# Reshaping a minibinder against a DUF1934 protein

A phenylalanine in a loop is the most distinctive residue of this site, which lies mostly on the strands of a DUF1934 domain-containing protein from Bacillota.

Target sequence: MLMISGDSMKKHIVVKQKHLYTGERNLMFEGKAFFSNTDGCIRLSYTEGHSDTQVSVEAGEDELRITRDGEIITRLSFRHQLETTGSLLSEFGTIDIGVFTHKYIKKENIIAIEYDILSGGEVTDGYRILWIIKEEQA

The starting minibinder has 73 residues: MTKREQLERMRRRLLLAAFELTFSPDYKELKPIYEAVATSGVILLELDEIPDEEYDAVIAAGEAFLAEWRASR

Co-folded model of the target and the binder:
């Protein structure tokens, strides 16, 4: 059986994080990421070098999904103005967390989410994450 | 709250903090501390009776890690 892989184009991206309640800002990633845009879904894949975590992002029309595959396996989804359930898996146990998405914005070269993390029904932290996708044209 | 219940609560708090740590530039520095405390807690939870000294040490180490993580944010 012949498997034909999809778009394997690499694009330069910048991923920024802001903590909503402290204002602290972090550069989560800058570099080349695998990129595809098919059927209205933008897919990004990259490795965060500081933690060797493989990140996969699927940004659809109504839902953004993140899988982070490292020592802690993380599966999160984000839906504009809705609460979703995320999961954290580690060798020391598994927990579910609540995620309330304040904003999900998807444009040609910018993807943004703004959300709260809920544990036991209470907000523990909140973040804004911005993916900036650079054009690779000469 | 029993010692066992407190250790389970600490385990949950540590995992949530470790998840957030994976977004942080401090990950390499703080990860070994998280793993040491988490391992000690799991070992105690496997015992039929949790010794007071070891329980106190694990709780204190867990609170210290969480305080350091919160301060670095």
């Amino acid at each position: 059986m012949l498997m034909i892989s999809g778009d394997s184009m690499k694009k330069h991206i910048v991923v920024k994080q802001k903590h909503l309640y402290t204002g602290e800002r972090n550069l989560m990633f800058e570099g080349k990421a695998f990129f595809s845009n098919t059927d209205g879904c933008i897919r990004l894949s990259y490795t965060e070098g500081h933690s060797d975590t493989q990140v996969s992002v699927e940004a659809g029309e109504d839902e953004l999904r993140i899988t982070r595959d490292g020592e802690i396996i993380t599966r999160l989804s984000f839906r504009h103005q809705l609460e979703t359930t995320g999961s954290l898996l580690s060798e020391f146990g598994t927990i579910d967390i609540g995620v309330f998405t304040h904003k999900y914005i998807k444009k040609e070269n910018i993807i943004a989410i703004e959300y709260d993390i809920l544990s036991g029904g209470e907000v523990t932290d909140g973040y804004r994450i911005l993916w900036i996708i650079k054009e690779e044209q000469a | 709250m029993t010692k066992r219940e407190q250790l389970e609560r600490m385990r949950r708090r540590l995992l949530l903090a470790a998840f957030e740590l994976t977004f942080s530039p401090d990950y390499k520095e703080l990860k070994p501390i998280y793993e040491a405390v988490a391992t000690s807690g799991v070992i105690l939870l496997e015992l039929d009776e949790i010794p007071d000294e070891e329980y106190d040490a694990v709780i204190a180490a867990g609170e210290a890690f969480l305080a350091e993580w919160r301060a670095s944010r």

Every structure and outcome here is computed, and nothing about binding has been measured. Each step makes one or more substitutions in the template, the best design so far, and is ranked against it.

Step 1. L15M puts a more flexible hydrophobic side chain in binder helix 1. The starting design has no reliable placement on the target, so the partners of L15 are unknown. The ranking is about the same, and the template stays. The variant cannot be placed either, leaving no contacts to interpret.

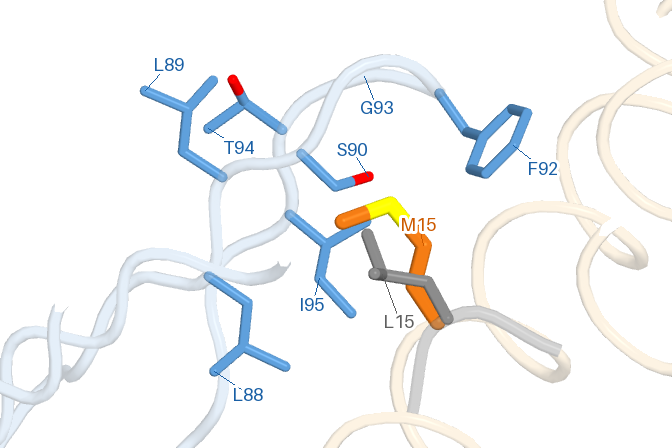
L15M near target L88, F92 and I95, with the old side chain gray, the new one orange and target residues blue. These views use one predicted model apiece and draw its polar contacts as dashes; the discussion ignores those that don't recur across predictions.

Step 2. A18L enlarges a small helix 1 residue whose partners are also unknown. The design ranks about level with the template, so alanine remains. L18 rests against target I72, a hydrophobic pairing that is apparently not enough on its own.

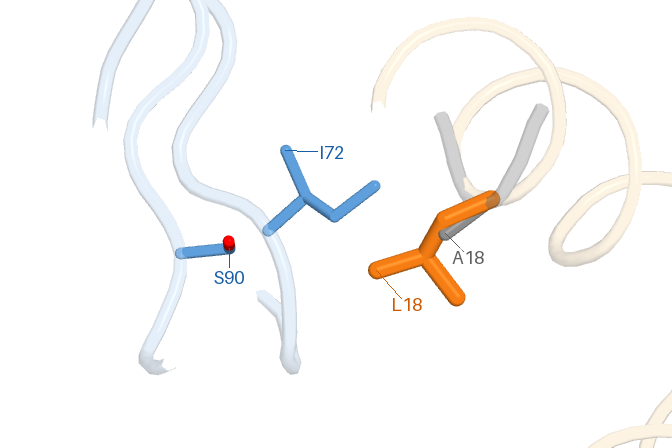
A18L beside target I72 and S90.

Step 3. E35K reverses a charge in helix 2, where the glutamate has no contacts that can be trusted. This design ranks better and becomes the template. K35 forms salt bridges with target E71 and E91 and lies against F92, the target's loop phenylalanine. These acidic neighbors would probably repel a glutamate, whereas lysine offers them a positive tip and offers the ring a hydrocarbon stem.

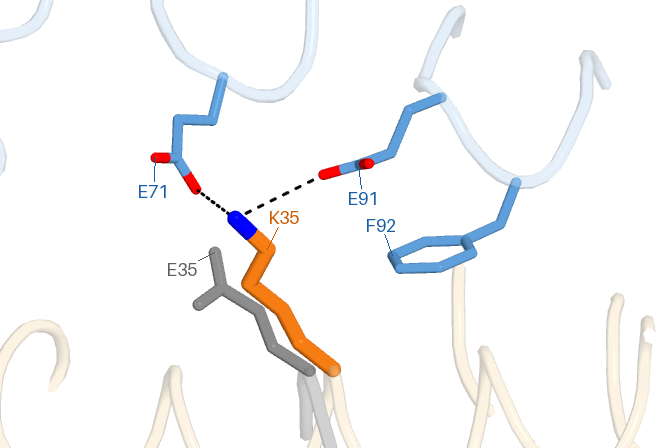
E35K with target E71, E91 and F92.

Step 4. A18K adds a positive charge in helix 1, where alanine only grazes target I72. The result ranks far worse and is dropped. The binder no longer docks reliably, perhaps because a charged group is costly to bury beside an isoleucine, where leucine is tolerated.

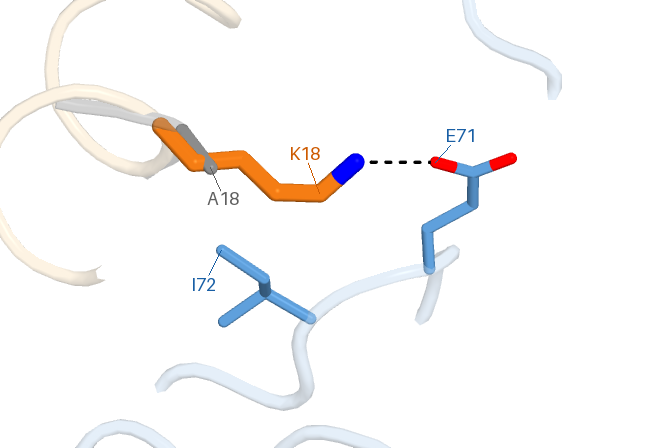
A18K near target E71 and I72.

Step 5. F19Y adds a hydroxyl to a helix 1 ring that sits against target T74 and L88. Ranking far better, this design takes over as the template. Y19 keeps those partners, reaches target L76, I117 and Y127, and hydrogen bonds to target Y115. Binder F23 also gains contact with target I129, although binder E20 comes near the like-charged target E24. The hydroxyl likely anchors the ring within a largely hydrophobic patch on the strands.

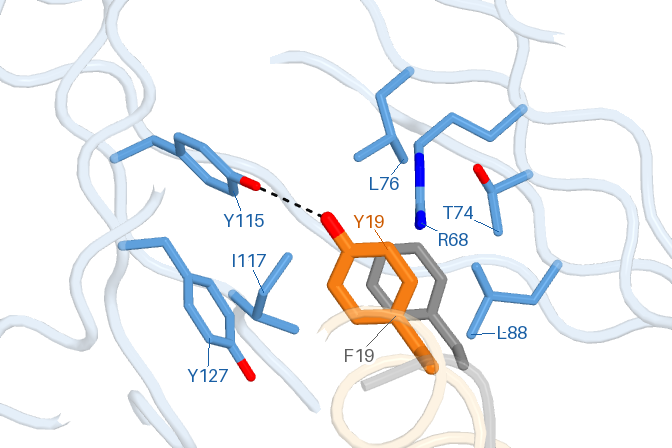
F19Y among target T74, L76, L88, Y115, I117 and Y127.

Step 6. R11K, L16V, Y27N and A38R arrive together. In helix 1, R11 hydrogen bonds to the backbone of target F92 and L16 touches target I95; in helix 2, Y27 meets target S51 and A38 meets target F92. The combination ranks far worse and is discarded. No dependable complex emerges. A bulky arginine at 38 might crowd the target loop, but no substitution can be singled out.

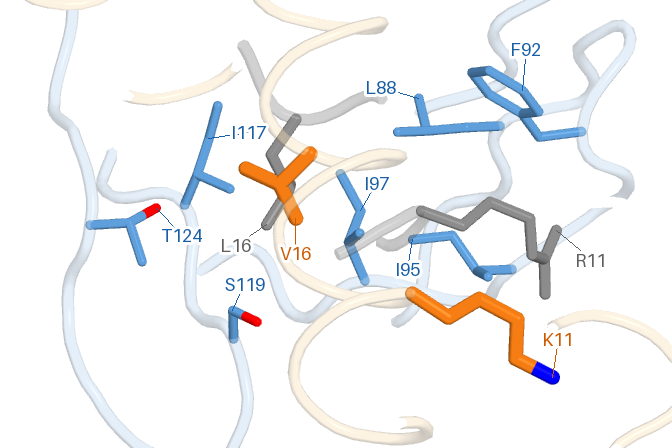
L16V and R11K near target F92, I95 and I97.

Step 7. Y27F removes the hydroxyl from the helix 2 ring that leans on target S51. The ranking hardly moves, and the template keeps tyrosine. F27 touches target S51 and E71, while binder T22 picks up target I72. This hydroxyl appears dispensable.

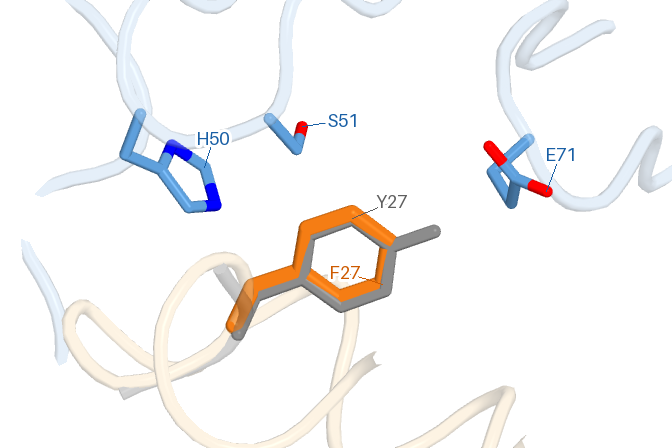
Y27F beside target H50, S51 and E71.

Step 8. R11S, K28H, A38M and V42M alter both helices. R11 bonds to the backbone of target F92, A38 and V42 sit against that same residue, and K28 makes a salt bridge with target D52. This set ranks far worse and is not kept. Both methionines still reach target F92, but S11 has no lasting partner, and H28 trades the salt bridge for a hydrogen bond to the backbone of target H50. Binder F23 also loses target I129. The missing charge pair may contribute, though it is not tested alone.

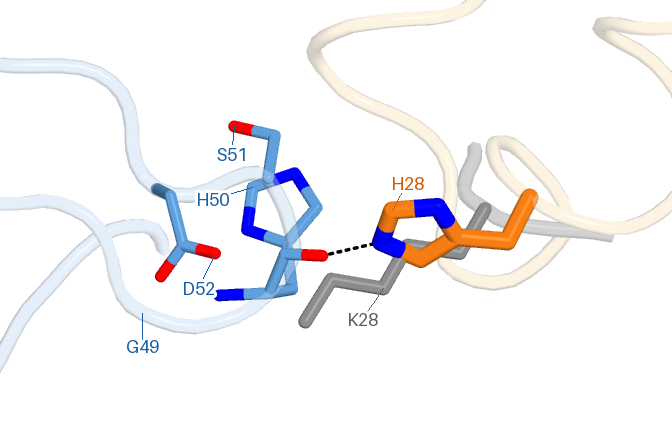
K28H with target G49, H50, S51 and D52.

Step 9. R11E, Y27L, K28R and K31E replace residues that contact target F92, S51, D52 and E71, respectively, with both lysines in salt bridges. The variant ranks far worse, so the template stands. Its position on the target is uncertain. A glutamate at 31 would plausibly repel target E71, but the other substitutions may share the blame.

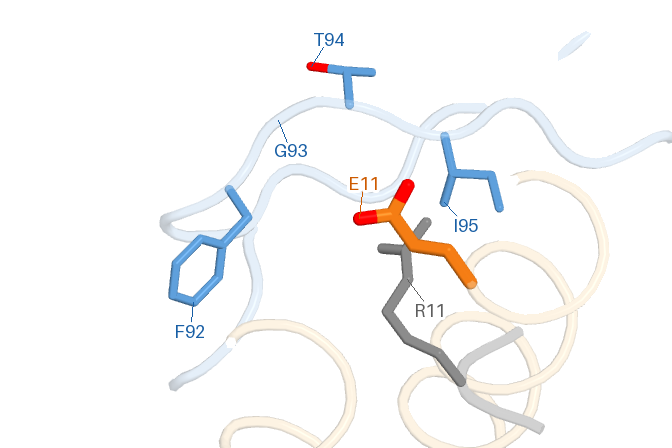
R11E near target F92, G93, T94 and I95.

Step 10. L15A trims a helix 1 leucine that presses on target I95. The design ranks far worse, and leucine stays. A15 still reaches target I95, but binder R12 no longer does. A methyl group probably fills too little of this hydrophobic space, even though its contact survives.

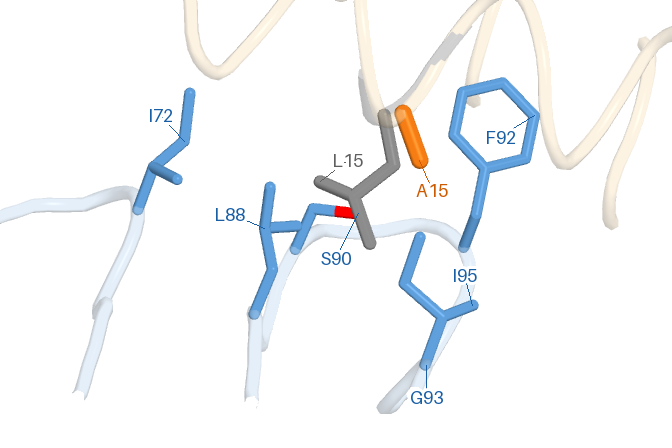
L15A beside target L88, F92 and I95.

Step 11. R11I, F23S, Y34V and K35A are combined. F23, in helix 1, nestles among target Q17, M28, R68, Y127 and I129, with a backbone hydrogen bond to target N26. R11, Y34 and K35 all contact target F92, and K35 also pairs with target E71 and E91. Together they rank far worse and are rejected. The model finds no convincing placement, possibly because aromatic packing and salt bridges are removed at once.

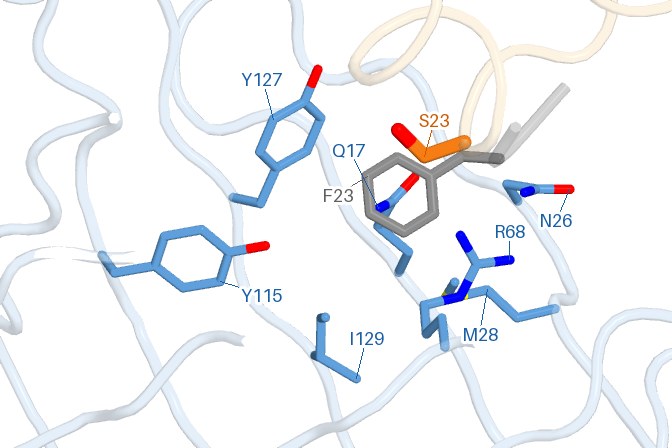
F23S among target Q17, M28, R68, Y127 and I129.

Step 12. F23R changes only that ring, which lies between hydrophobic target residues such as M28 and I129 and the charged target R68. It ranks far worse, and phenylalanine is retained. R23 hydrogen bonds to target Q17 and still touches target Y127, but gives up target M28 and I129 and brings its positive charge close to target R68. Binder Y19 also loses target Y127. The new hydrogen bonds seem unable to repay the lost packing and the repulsion.

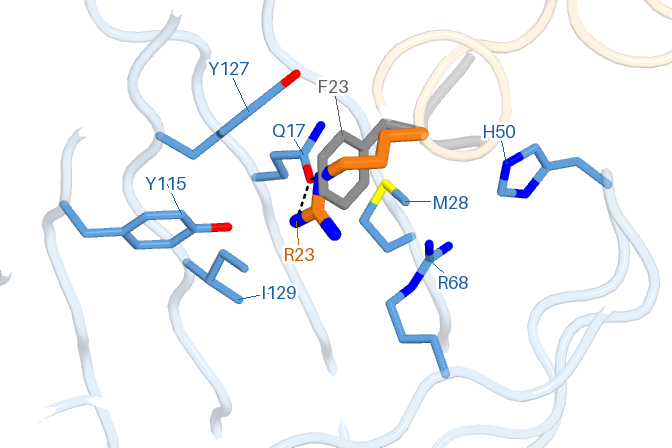
F23R with target Q17, M28, R68 and Y127.

Step 13. T22E lengthens and charges a helix 1 residue that hydrogen bonds to target R68 and, through its backbone, to target H50 and R68. The outcome is a far worse ranking, so threonine stays. E22 gains a salt bridge with target R68 and bonds to the backbone of target E71 and I72. However, its own backbone bond to R68 disappears, binder L16 loses target I95, and binder F23 loses target I129. Accommodating the longer side chain may shift the helix off its hydrophobic contacts.

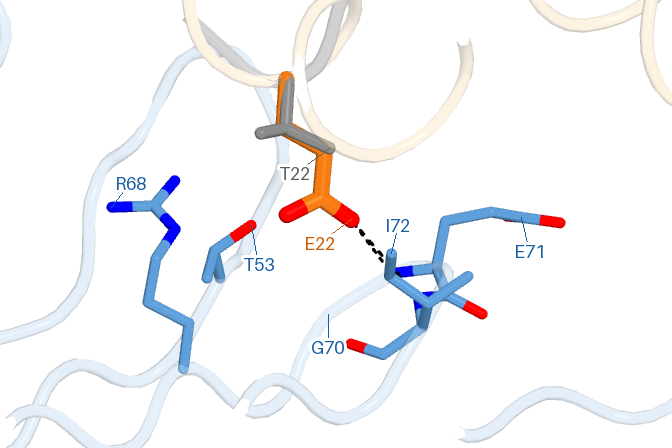
Binder T22E near target R68, E71 and I72.

Step 14. R11Y puts a ring in place of the arginine that bonds to the backbone of target F92. This ranks worse and is set aside. Y11 lies against target F92, G93 and I95 and hydrogen bonds to target S90 and the G93 backbone, while binder Y34 moves from target F92 to I72. The ring may disturb the fit around the loop, but the contacts do not clearly explain the drop.

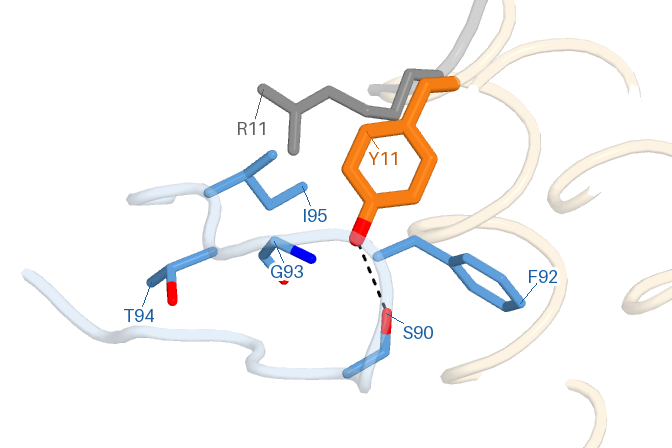
R11Y beside target S90, F92, G93 and I95.

Step 15. R11I replaces the same arginine, bonded to target F92, with a branched hydrophobic residue. The two designs rank about equally, and the template is unchanged. I11 only brushes target F92, binder Y34 loses that residue, and binder R73 loses its hydrogen bond to target H19. Neither those contacts nor the bond from R11 appears essential.

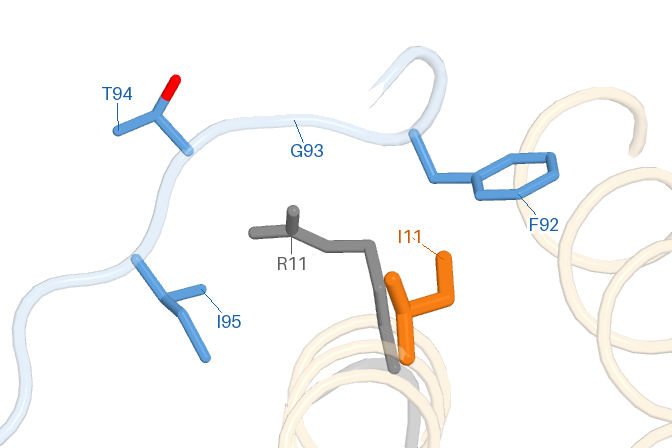
R11I near target F92, G93 and I95.

Step 16. Y34Q swaps the helix 2 ring beside target F92 for a polar amide. The design ranks far worse and is abandoned. Q34 finds no consistent partner, and binder K35, E20 and F23 lose their packing against target F92, Y127 and I129, respectively, though a few contacts form elsewhere. Since step 15 tolerates losing the contact of Y34 with the target, the tyrosine may matter more for how the whole binder sits.

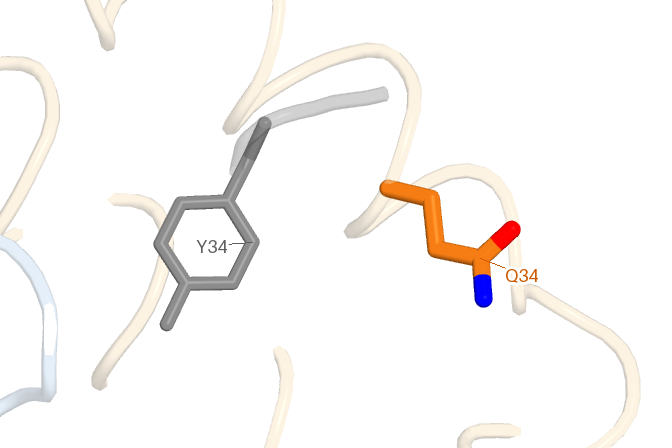
Y34Q, with the old binder laid onto the new pose and no target residue near enough to draw.

Step 17. L15M, A18L, E20D and Y27F are made together. L15 touches target I95, A18 skims target I72, and Y27 meets target S51; E20 lies against target Y127, near the acidic target E24 and D125. The combination ranks better and becomes the template. M15 spreads across target L88, L89, G93 and I95, L18 settles on target I72, and F27 contacts target S51 and E71. D20 hydrogen bonds to target Y127 and clears target E24, though it stays near D125. Fuller packing and less repulsion may both help. E20D is never tried alone, and the others make little difference singly (L15M and A18L on the starting design), so none can take the credit.

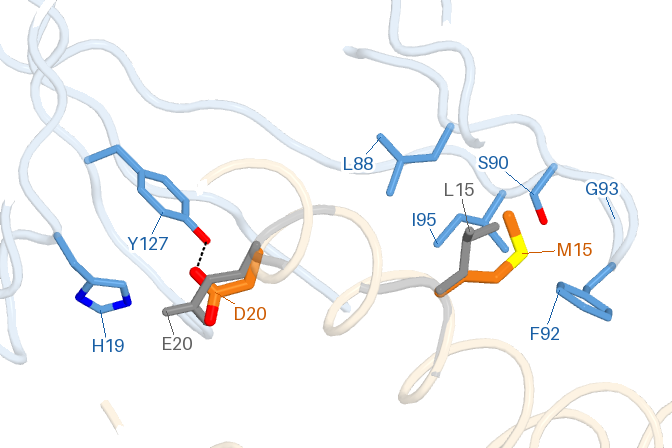
L15M and E20D with target L88, G93, I95 and Y127.

This template is the best design overall and ranks far better than the start, with a confidently predicted interface. It carries L15M, A18L, F19Y, E20D, Y27F and E35K.

Final sequence: MTKREQLERMRRRLMLALYDLTFSPDFKELKPIYKAVATSGVILLELDEIPDEEYDAVIAAGEAFLAEWRASR

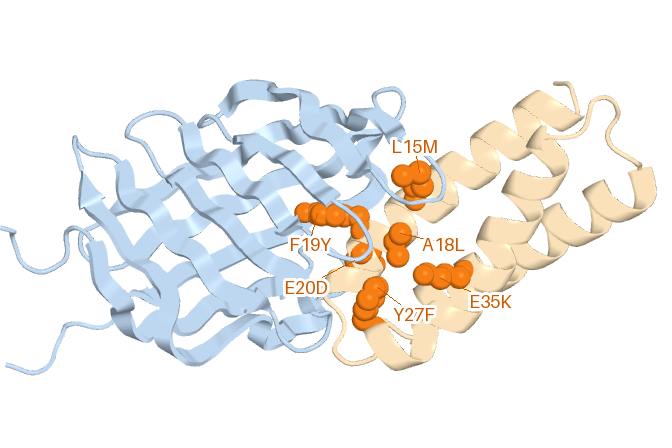
The final complex, with the target pale blue, the binder pale orange and side chains that differ from the start as orange spheres.

Against this target, the predictions favor a first helix that fills the hydrophobic surface of the strands: tyrosine at 19 to reach target Y115, phenylalanine at 23 against target M28 and I129, a large hydrophobic residue at 15, and a compact threonine at 22. In the second helix they favor tyrosine at 34 and lysine at 35, beside target F92 and its acidic neighbors. Lysines at 28 and 31 also suit target D52 and E71, though that evidence comes from combined substitutions. Position 27 accepts tyrosine or phenylalanine, and 11 accepts arginine or isoleucine. The predictions disfavor tyrosine at 11, alanine at 15, positive charge at 18 or 23, glutamate at 22 and glutamine at 34. New polar contacts are not expected to strengthen binding when they come at the cost of the central hydrophobic packing.